# Fitting a nanobody to the helical face of a MerR regulator

A phenylalanine sits on a helix of this target, offering a broad, nonpolar ring with an arginine and a lysine close by. The protein is a MerR family transcriptional regulator from Actinocatenispora, possibly just one domain of it, and the binder is a 121-residue nanobody. Every structure and outcome here comes from prediction, and none has been measured.

Target sequence: MTELLDIAEVARRSGVSASALRFYERKGLLEADARHGLRRAYRPEVLARLARIRAAQTAGFTLRQIAEILADRPADAALRRLLRDQATTIDAQIERLTEIRDGLRHATTCRHQPLSTCPHFLAAGTDAHR

Starting nanobody: QVQLQESGGGLVQAGGSLRLSCAASGRTDLIDSEGWYRQAPGKERELVATISSGGSTNYADSVRGRFTIARDNAKNTVYLQMNSLNPEDTAVYYCNARAMNSRTEEYEDYWGQGTQVTVSS

Backbone model:
Amino acid sequence: MTELLDIAEVARRSGVSASALRFYERKGLLEADARHGLRRAYRPEVLARLARIRAAQTAGFTLRQIAEILADRPADAALRRLLRDQATTIDAQIERLTEIRDGLRHATTCRHQPLSTCPHFLAAGTDAHR
Amino acid sequence: QVQLQESGGGLVQAGGSLRLSCAASGRTDLIDSEGWYRQAPGKERELVATISSGGSTNYADSVRGRFTIARDNAKNTVYLQMNSLNPEDTAVYYCNARAMNSRTEEYEDYWGQGTQVTVSS
Repeated sequence: MTELLDIAEVARRSGVSASALRFYERKGLLEADARHGLRRAYRPEVLARLARIRAAQTAGFTLRQIAEILADRPADAALRRLLRDQATTIDAQIERLTEIRDGLRHATTCRHQPLSTCPHFLAAGTDAHR
Repeated sequence: QVQLQESGGGLVQAGGSLRLSCAASGRTDLIDSEGWYRQAPGKERELVATISSGGSTNYADSVRGRFTIARDNAKNTVYLQMNSLNPEDTAVYYCNARAMNSRTEEYEDYWGQGTQVTVSS
């Protein structure tokens, strides 16, 4: 028999606020266990679903897109294109952040004074976007 | 982030009608409910009508039966149809949206700049 979690326990374990949990439920992204009558109770699988919702939001998807991504059906060509395009966007972000991270690491051993004169430190913050 | 733009205010004679519009842009998928408030000179801002994302409506007693709030989801626009206007309806009308902030996971209220409605006798 699977133990059910109340909203406070879900919030504590997932790091998602109780108000955000109710909001996701109203938007149709998660469901409380209907068998618990007046009290909201959730199956433990909700924790994995919330992690997927948060990851998809971090990836830049809207709630409508997340509903399509998490739907229990095969992805169509339009959904695959959406995912591919967003992955490309994320690749650009990774490249930008990698340059920033490398500049910071260089600055820990760099002898330039002030550090603002270090070409790797200055370049990582601005010129990569132009 | 959510931006709201009101339109449709103006001058109308008592007994007349106006329709206010509030177009939302930005992260409108995060909106949980929308509404209209008004503020007359020398008074506090008061609720006029609300509509939830599920379509449930609520009205202040002073406007029930005369005003109707409706949402066009395709246009991300909320309307306030105001009928049988009287001079006591004169106020600046503000559109409000209550939306989840995706970073803080807390509700925030967003407001338009307001639109003047003036009802002459």

Numbering runs sequentially along each chain and follows no antibody scheme. In the starting model, the binder's L30 and D32 in CDR1, and M100 and Y107 in CDR3, gather around that phenylalanine, the target's F23. Each step mutates the running best and is compared with it.

## Step 1: D29I + L30W

Computed binding goes down sharply. In CDR1, D29 hydrogen-bonds to the backbone of the target's L63, while L30 rests against the target's F23 and L63. Isoleucine's side chain cannot make that bond, and tryptophan may be too bulky for the leucine's place. The variant has no reliable pose, so both explanations are inferences.

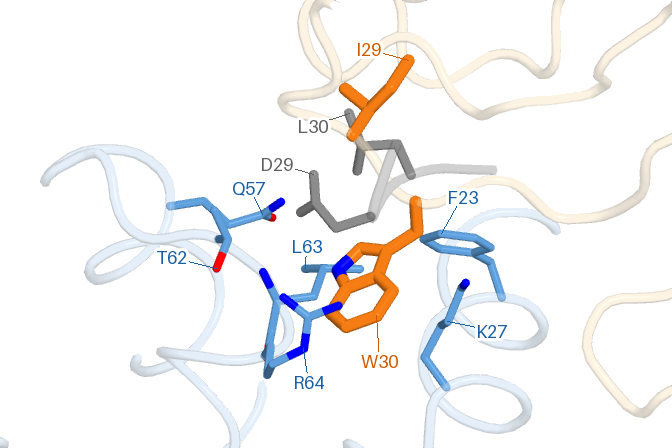
D29I + L30W overlaid on the earlier pose near target F23, K27, T62 and L63, with old side chains gray, new ones orange and target residues blue. Only one of the repeated predictions is pictured each time, with dashes for its possible hydrogen bonds; a bond that most other predictions lack is treated as absent in the text.

## Step 2: M100Y + E105K

The predicted loss is large. In CDR3, M100 lies against the target's A20 and F23, and E105 forms a salt bridge with the target's R54. Lysine would put like charges together, while tyrosine replaces a flexible chain with a rigid ring. Either could explain why no convincing complex emerges.

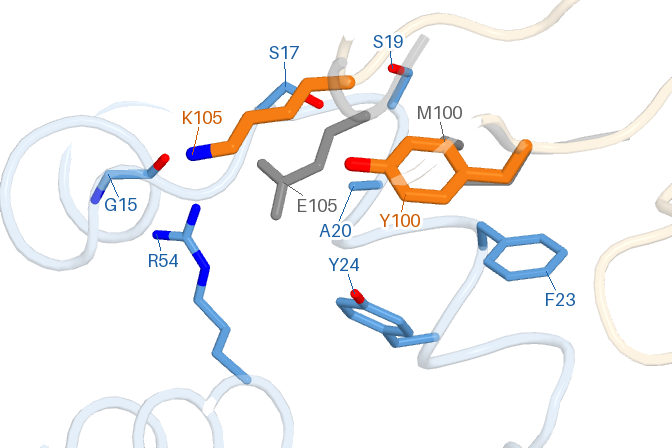
M100Y + E105K laid onto the earlier pose, with target A20, F23, Y24 and R54.

## Step 3: L30K + Y107H

This pair is far inferior by the score, and its placement is uncertain. Lysine brings charge to the nonpolar contact that L30 makes with the target's F23 and L63. Histidine is shorter and more polar than Y107, and may neither cover the target's F23 nor reach its hydrogen-bond partner, R26.

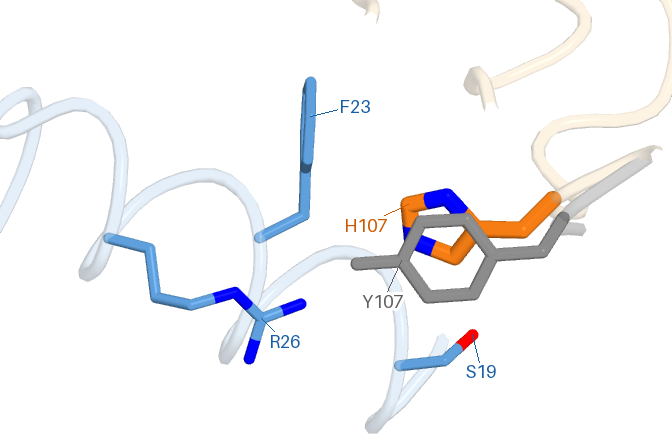
Y107H superimposed on the earlier pose beside target S19, F23 and R26.

## Step 4: D32A + Y107E

Computed binding drops steeply, leaving no dependable pose. Alanine removes the salt bridge between D32 and the target's R26. Glutamate at 107 could in principle pair with that arginine, but it gives up the ring that lies against the target's F23.

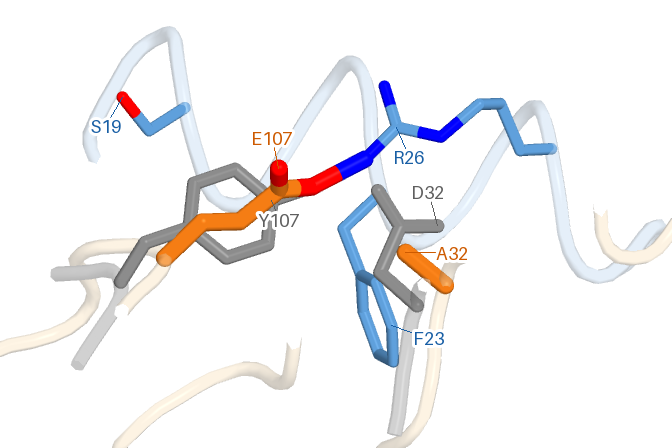
D32A + Y107E with target S19, F23 and R26.

## Step 5: S102P + R103I

The result is a predicted gain, and this design becomes the running best. Neither original CDR3 residue holds a steady contact. Now P102 sits against the target's Q57, and I103 grazes its T58. The binder's R27 also meets the target's T62, although E105 loses its hydrogen bonds to the target's S17. Proline restricts the backbone and may steady the loop in a useful shape.

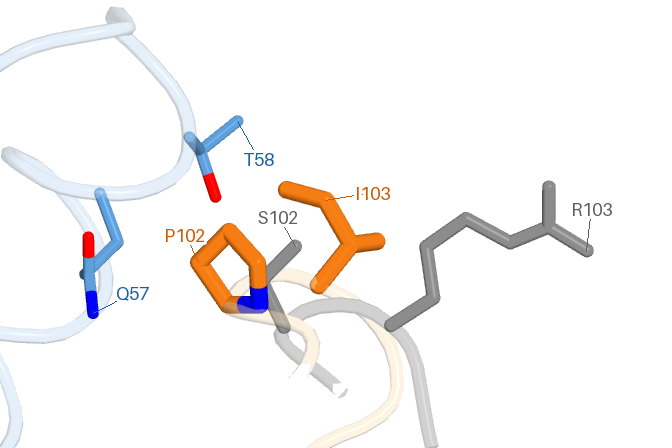
S102P + R103I next to target Q57 and T58.

## Step 6: D29L + Y107W

Predicted binding falls a long way, and the model cannot place the binder with confidence. Leucine is close to aspartate in size but lacks the oxygens to bond with the backbone of the target's L63. Tryptophan keeps position 107 aromatic, yet it is larger and lacks the hydroxyl that can bond to the target's R26.

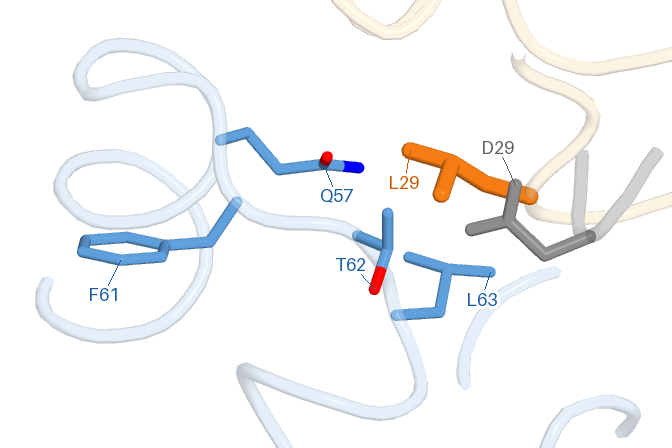
D29L set onto the earlier pose near target F61, T62 and L63.

## Step 7: S52N + I103R

Computed binding is essentially unchanged, so the running best stays. Position 52 in CDR2 has no lasting target contact as either residue. Restoring arginine at 103 removes the light touch on the target's T58, and the binder's R27 leaves the target's T62. Both contacts seem dispensable, which points to proline as the likelier source of the gain in step 5.

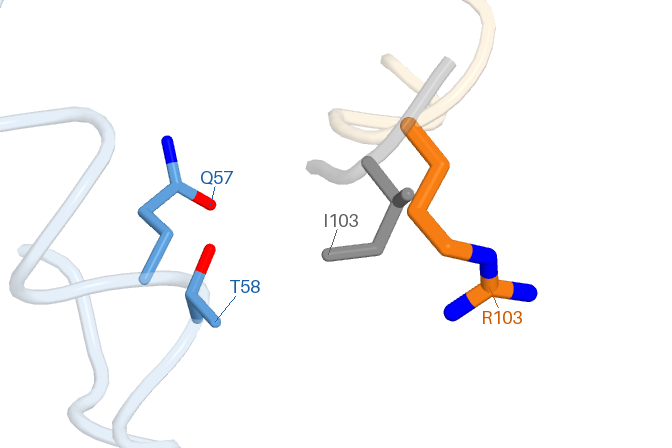
I103R near target Q57 and T58.

## Step 8: R27S + I103D

A large predicted loss follows, with no trustworthy pose. The binder's R27 in CDR1 contacts the target's T62, and I103 only brushes T58. Step 7 gives up both contacts without apparent cost, so they do not explain this result. A change in loop shape or charge is possible.

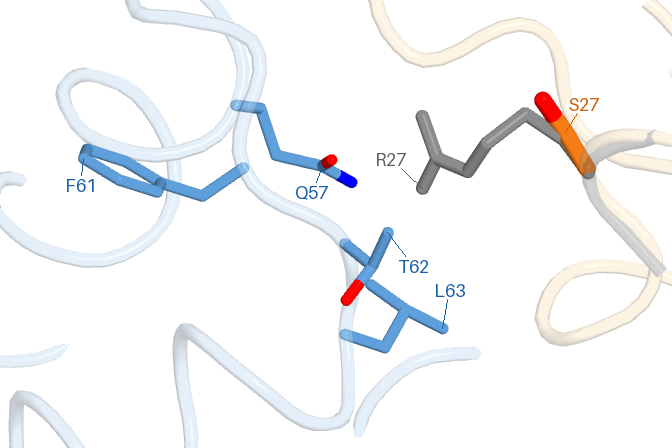
R27S overlaid on the earlier pose beside target F61, T62 and L63.

## Step 9: D32P + E105W

The variant is much inferior by the score and finds no settled position. Both acids are salt-bridge partners, D32 for the target's R26 and E105 for its R54. Beyond removing those charges, proline could distort CDR1, and tryptophan could crowd the target's V16 and A20.

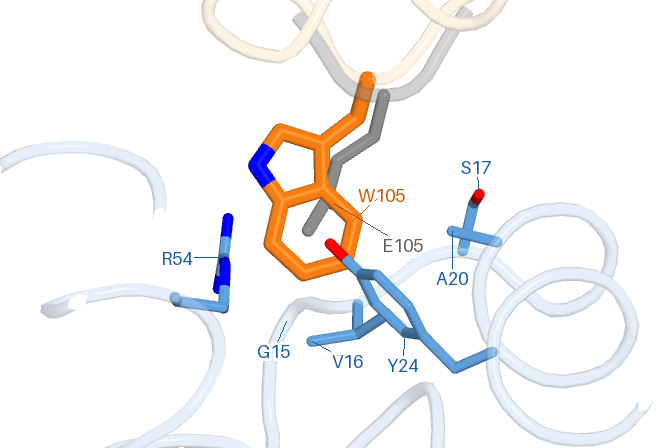
E105W placed on the earlier pose among target V16, A20, Y24 and R54.

## Step 10: D29S + P102V

Computed binding goes down heavily, and the pose becomes uncertain. Serine is polar, but may be too short to replace D29's bond to the backbone of the target's L63. Valine could still touch the target's Q57, though without proline's hold on the loop.

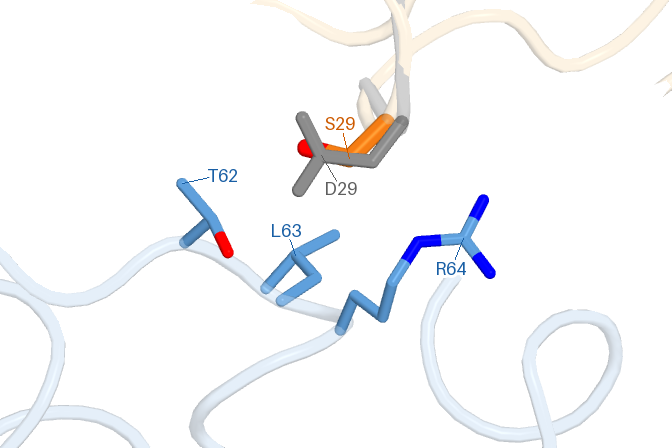
D29S beside target T62, L63 and R64.

## Step 11: E105M + Y107F

Computed binding goes up, making this the running best. M105 gives up the salt bridge and lies against the target's V16, Y24 and R54. F107 trades the hydrogen bond with the target's R26 for packing against S19, A20 and F23. Elsewhere, M100 reaches the target's Y24, and P102's backbone hydrogen-bonds to its Q57. Closer nonpolar packing seems to outweigh the lost polar contacts.

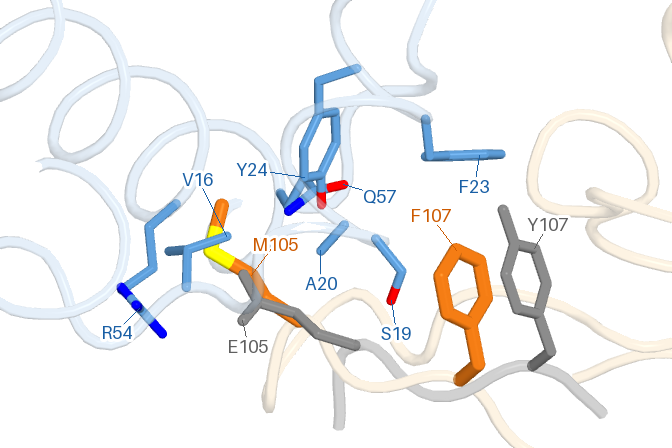
E105M + Y107F with target V16, S19, A20, F23, Y24 and R54.

## Step 12: T104R + M105E

Predicted binding holds about level, and the running best is kept. T104 only skims the target's R54, and arginine there finds no steady partner. E105 regains its salt bridge with R54 and hydrogen-bonds to the target's Y24, while P102 loses its bond to Q57. Glutamate and methionine look comparable here, suggesting that F107 supplies much of the gain in step 11.

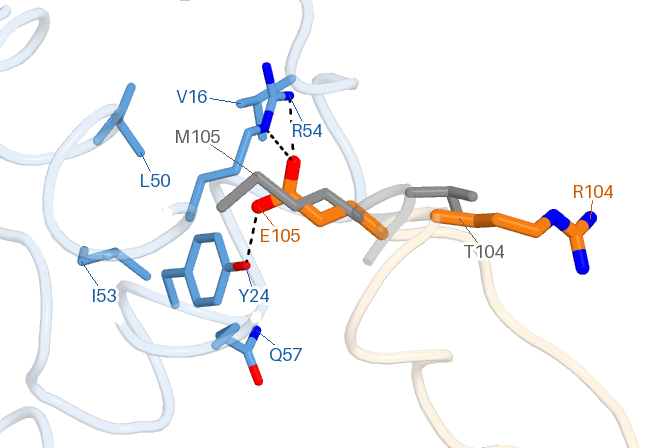
T104R + M105E near target V16, Y24, R54 and Q57.

## Step 13: D29Q + F107G

The predicted loss is severe, and no credible pose remains. Glycine removes the whole ring that covers the target's S19, A20 and F23. Glutamine can hydrogen-bond, but is longer than D29 and uncharged, so it may fit poorly against the backbone of the target's L63.

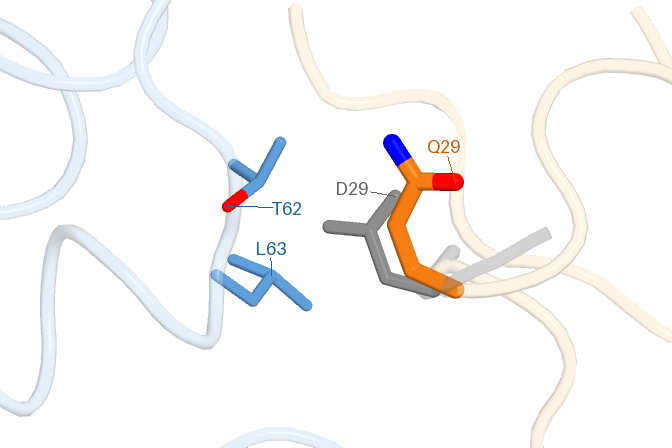
D29Q next to target T62 and L63.

## Step 14: P102E + M105D

By the score this pair is greatly inferior, with its placement in doubt. Glutamate removes the proline that meets the target's Q57. Charge alone is an unlikely problem at 105, where glutamate is tolerated, but aspartate may be too short to pack against the target's Y24 and R54.

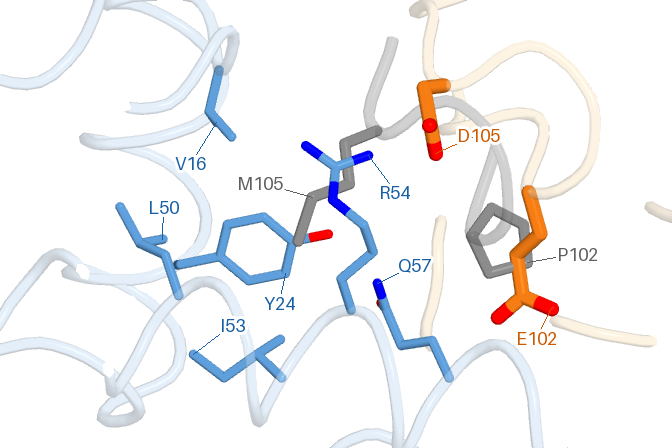
P102E + M105D laid onto the earlier pose near target V16, Y24, R54 and Q57.

## Step 15: S53D + M105L

Computed binding goes up, and the pair joins the running best. In CDR2, S53 hardly reaches the target's R26, whereas D53 forms a salt bridge with its K27. L105 keeps only the contact with the target's R54, and P102 comes away from Q57. Since CDR3 loses contacts, the new salt bridge is the more plausible cause, though neither mutation is tested alone.

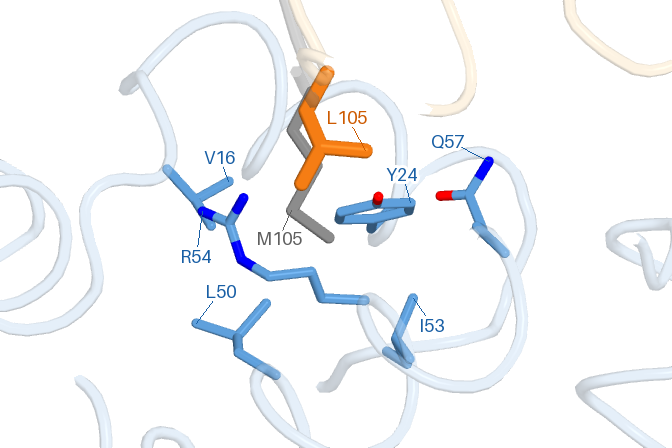
M105L with target V16, Y24, R54 and Q57.

## The resulting design

The best design overall comes from step 15 and differs from the start by S53D + S102P + R103I + E105L + Y107F. It is far superior to the start by the score, and its interface is predicted with confidence.

Final nanobody: QVQLQESGGGLVQAGGSLRLSCAASGRTDLIDSEGWYRQAPGKERELVATISDGGSTNYADSVRGRFTIARDNAKNTVYLQMNSLNPEDTAVYYCNARAMNPITLEFEDYWGQGTQVTVSS

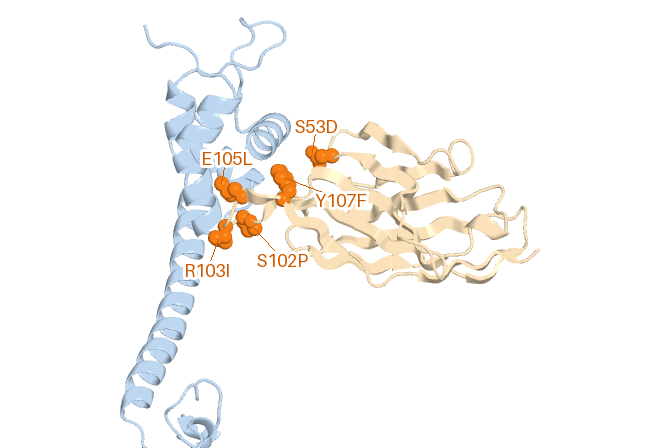
The whole final complex, with the target pale blue, the binder pale orange and side chains that differ from the start as orange spheres.

## What this target wants

The predictions favor nonpolar cover for the helix around the target's F23. The binder's F107 spans S19, A20 and F23, and its M100 spans A20, F23 and Y24. Nearby, the binder's L30 rests on the target's L63.

Around that core, they favor acids: the binder's D32 for the target's R26, D53 for K27, and D29 for the backbone of L63. Binder position 105, facing the target's R54, accepts a medium-length side chain, whether leucine, methionine or glutamate. Proline is favored at 102, perhaps for loop shape, since its contacts do not persist.

The changes to avoid are less certain, because every mutation comes paired with another. Large predicted losses accompany every tested replacement of the binder's D29, L30, D32, M100 or P102, as well as R27S + I103D. They also accompany lysine, tryptophan or aspartate at 105, and histidine, glutamate, tryptophan or glycine at 107.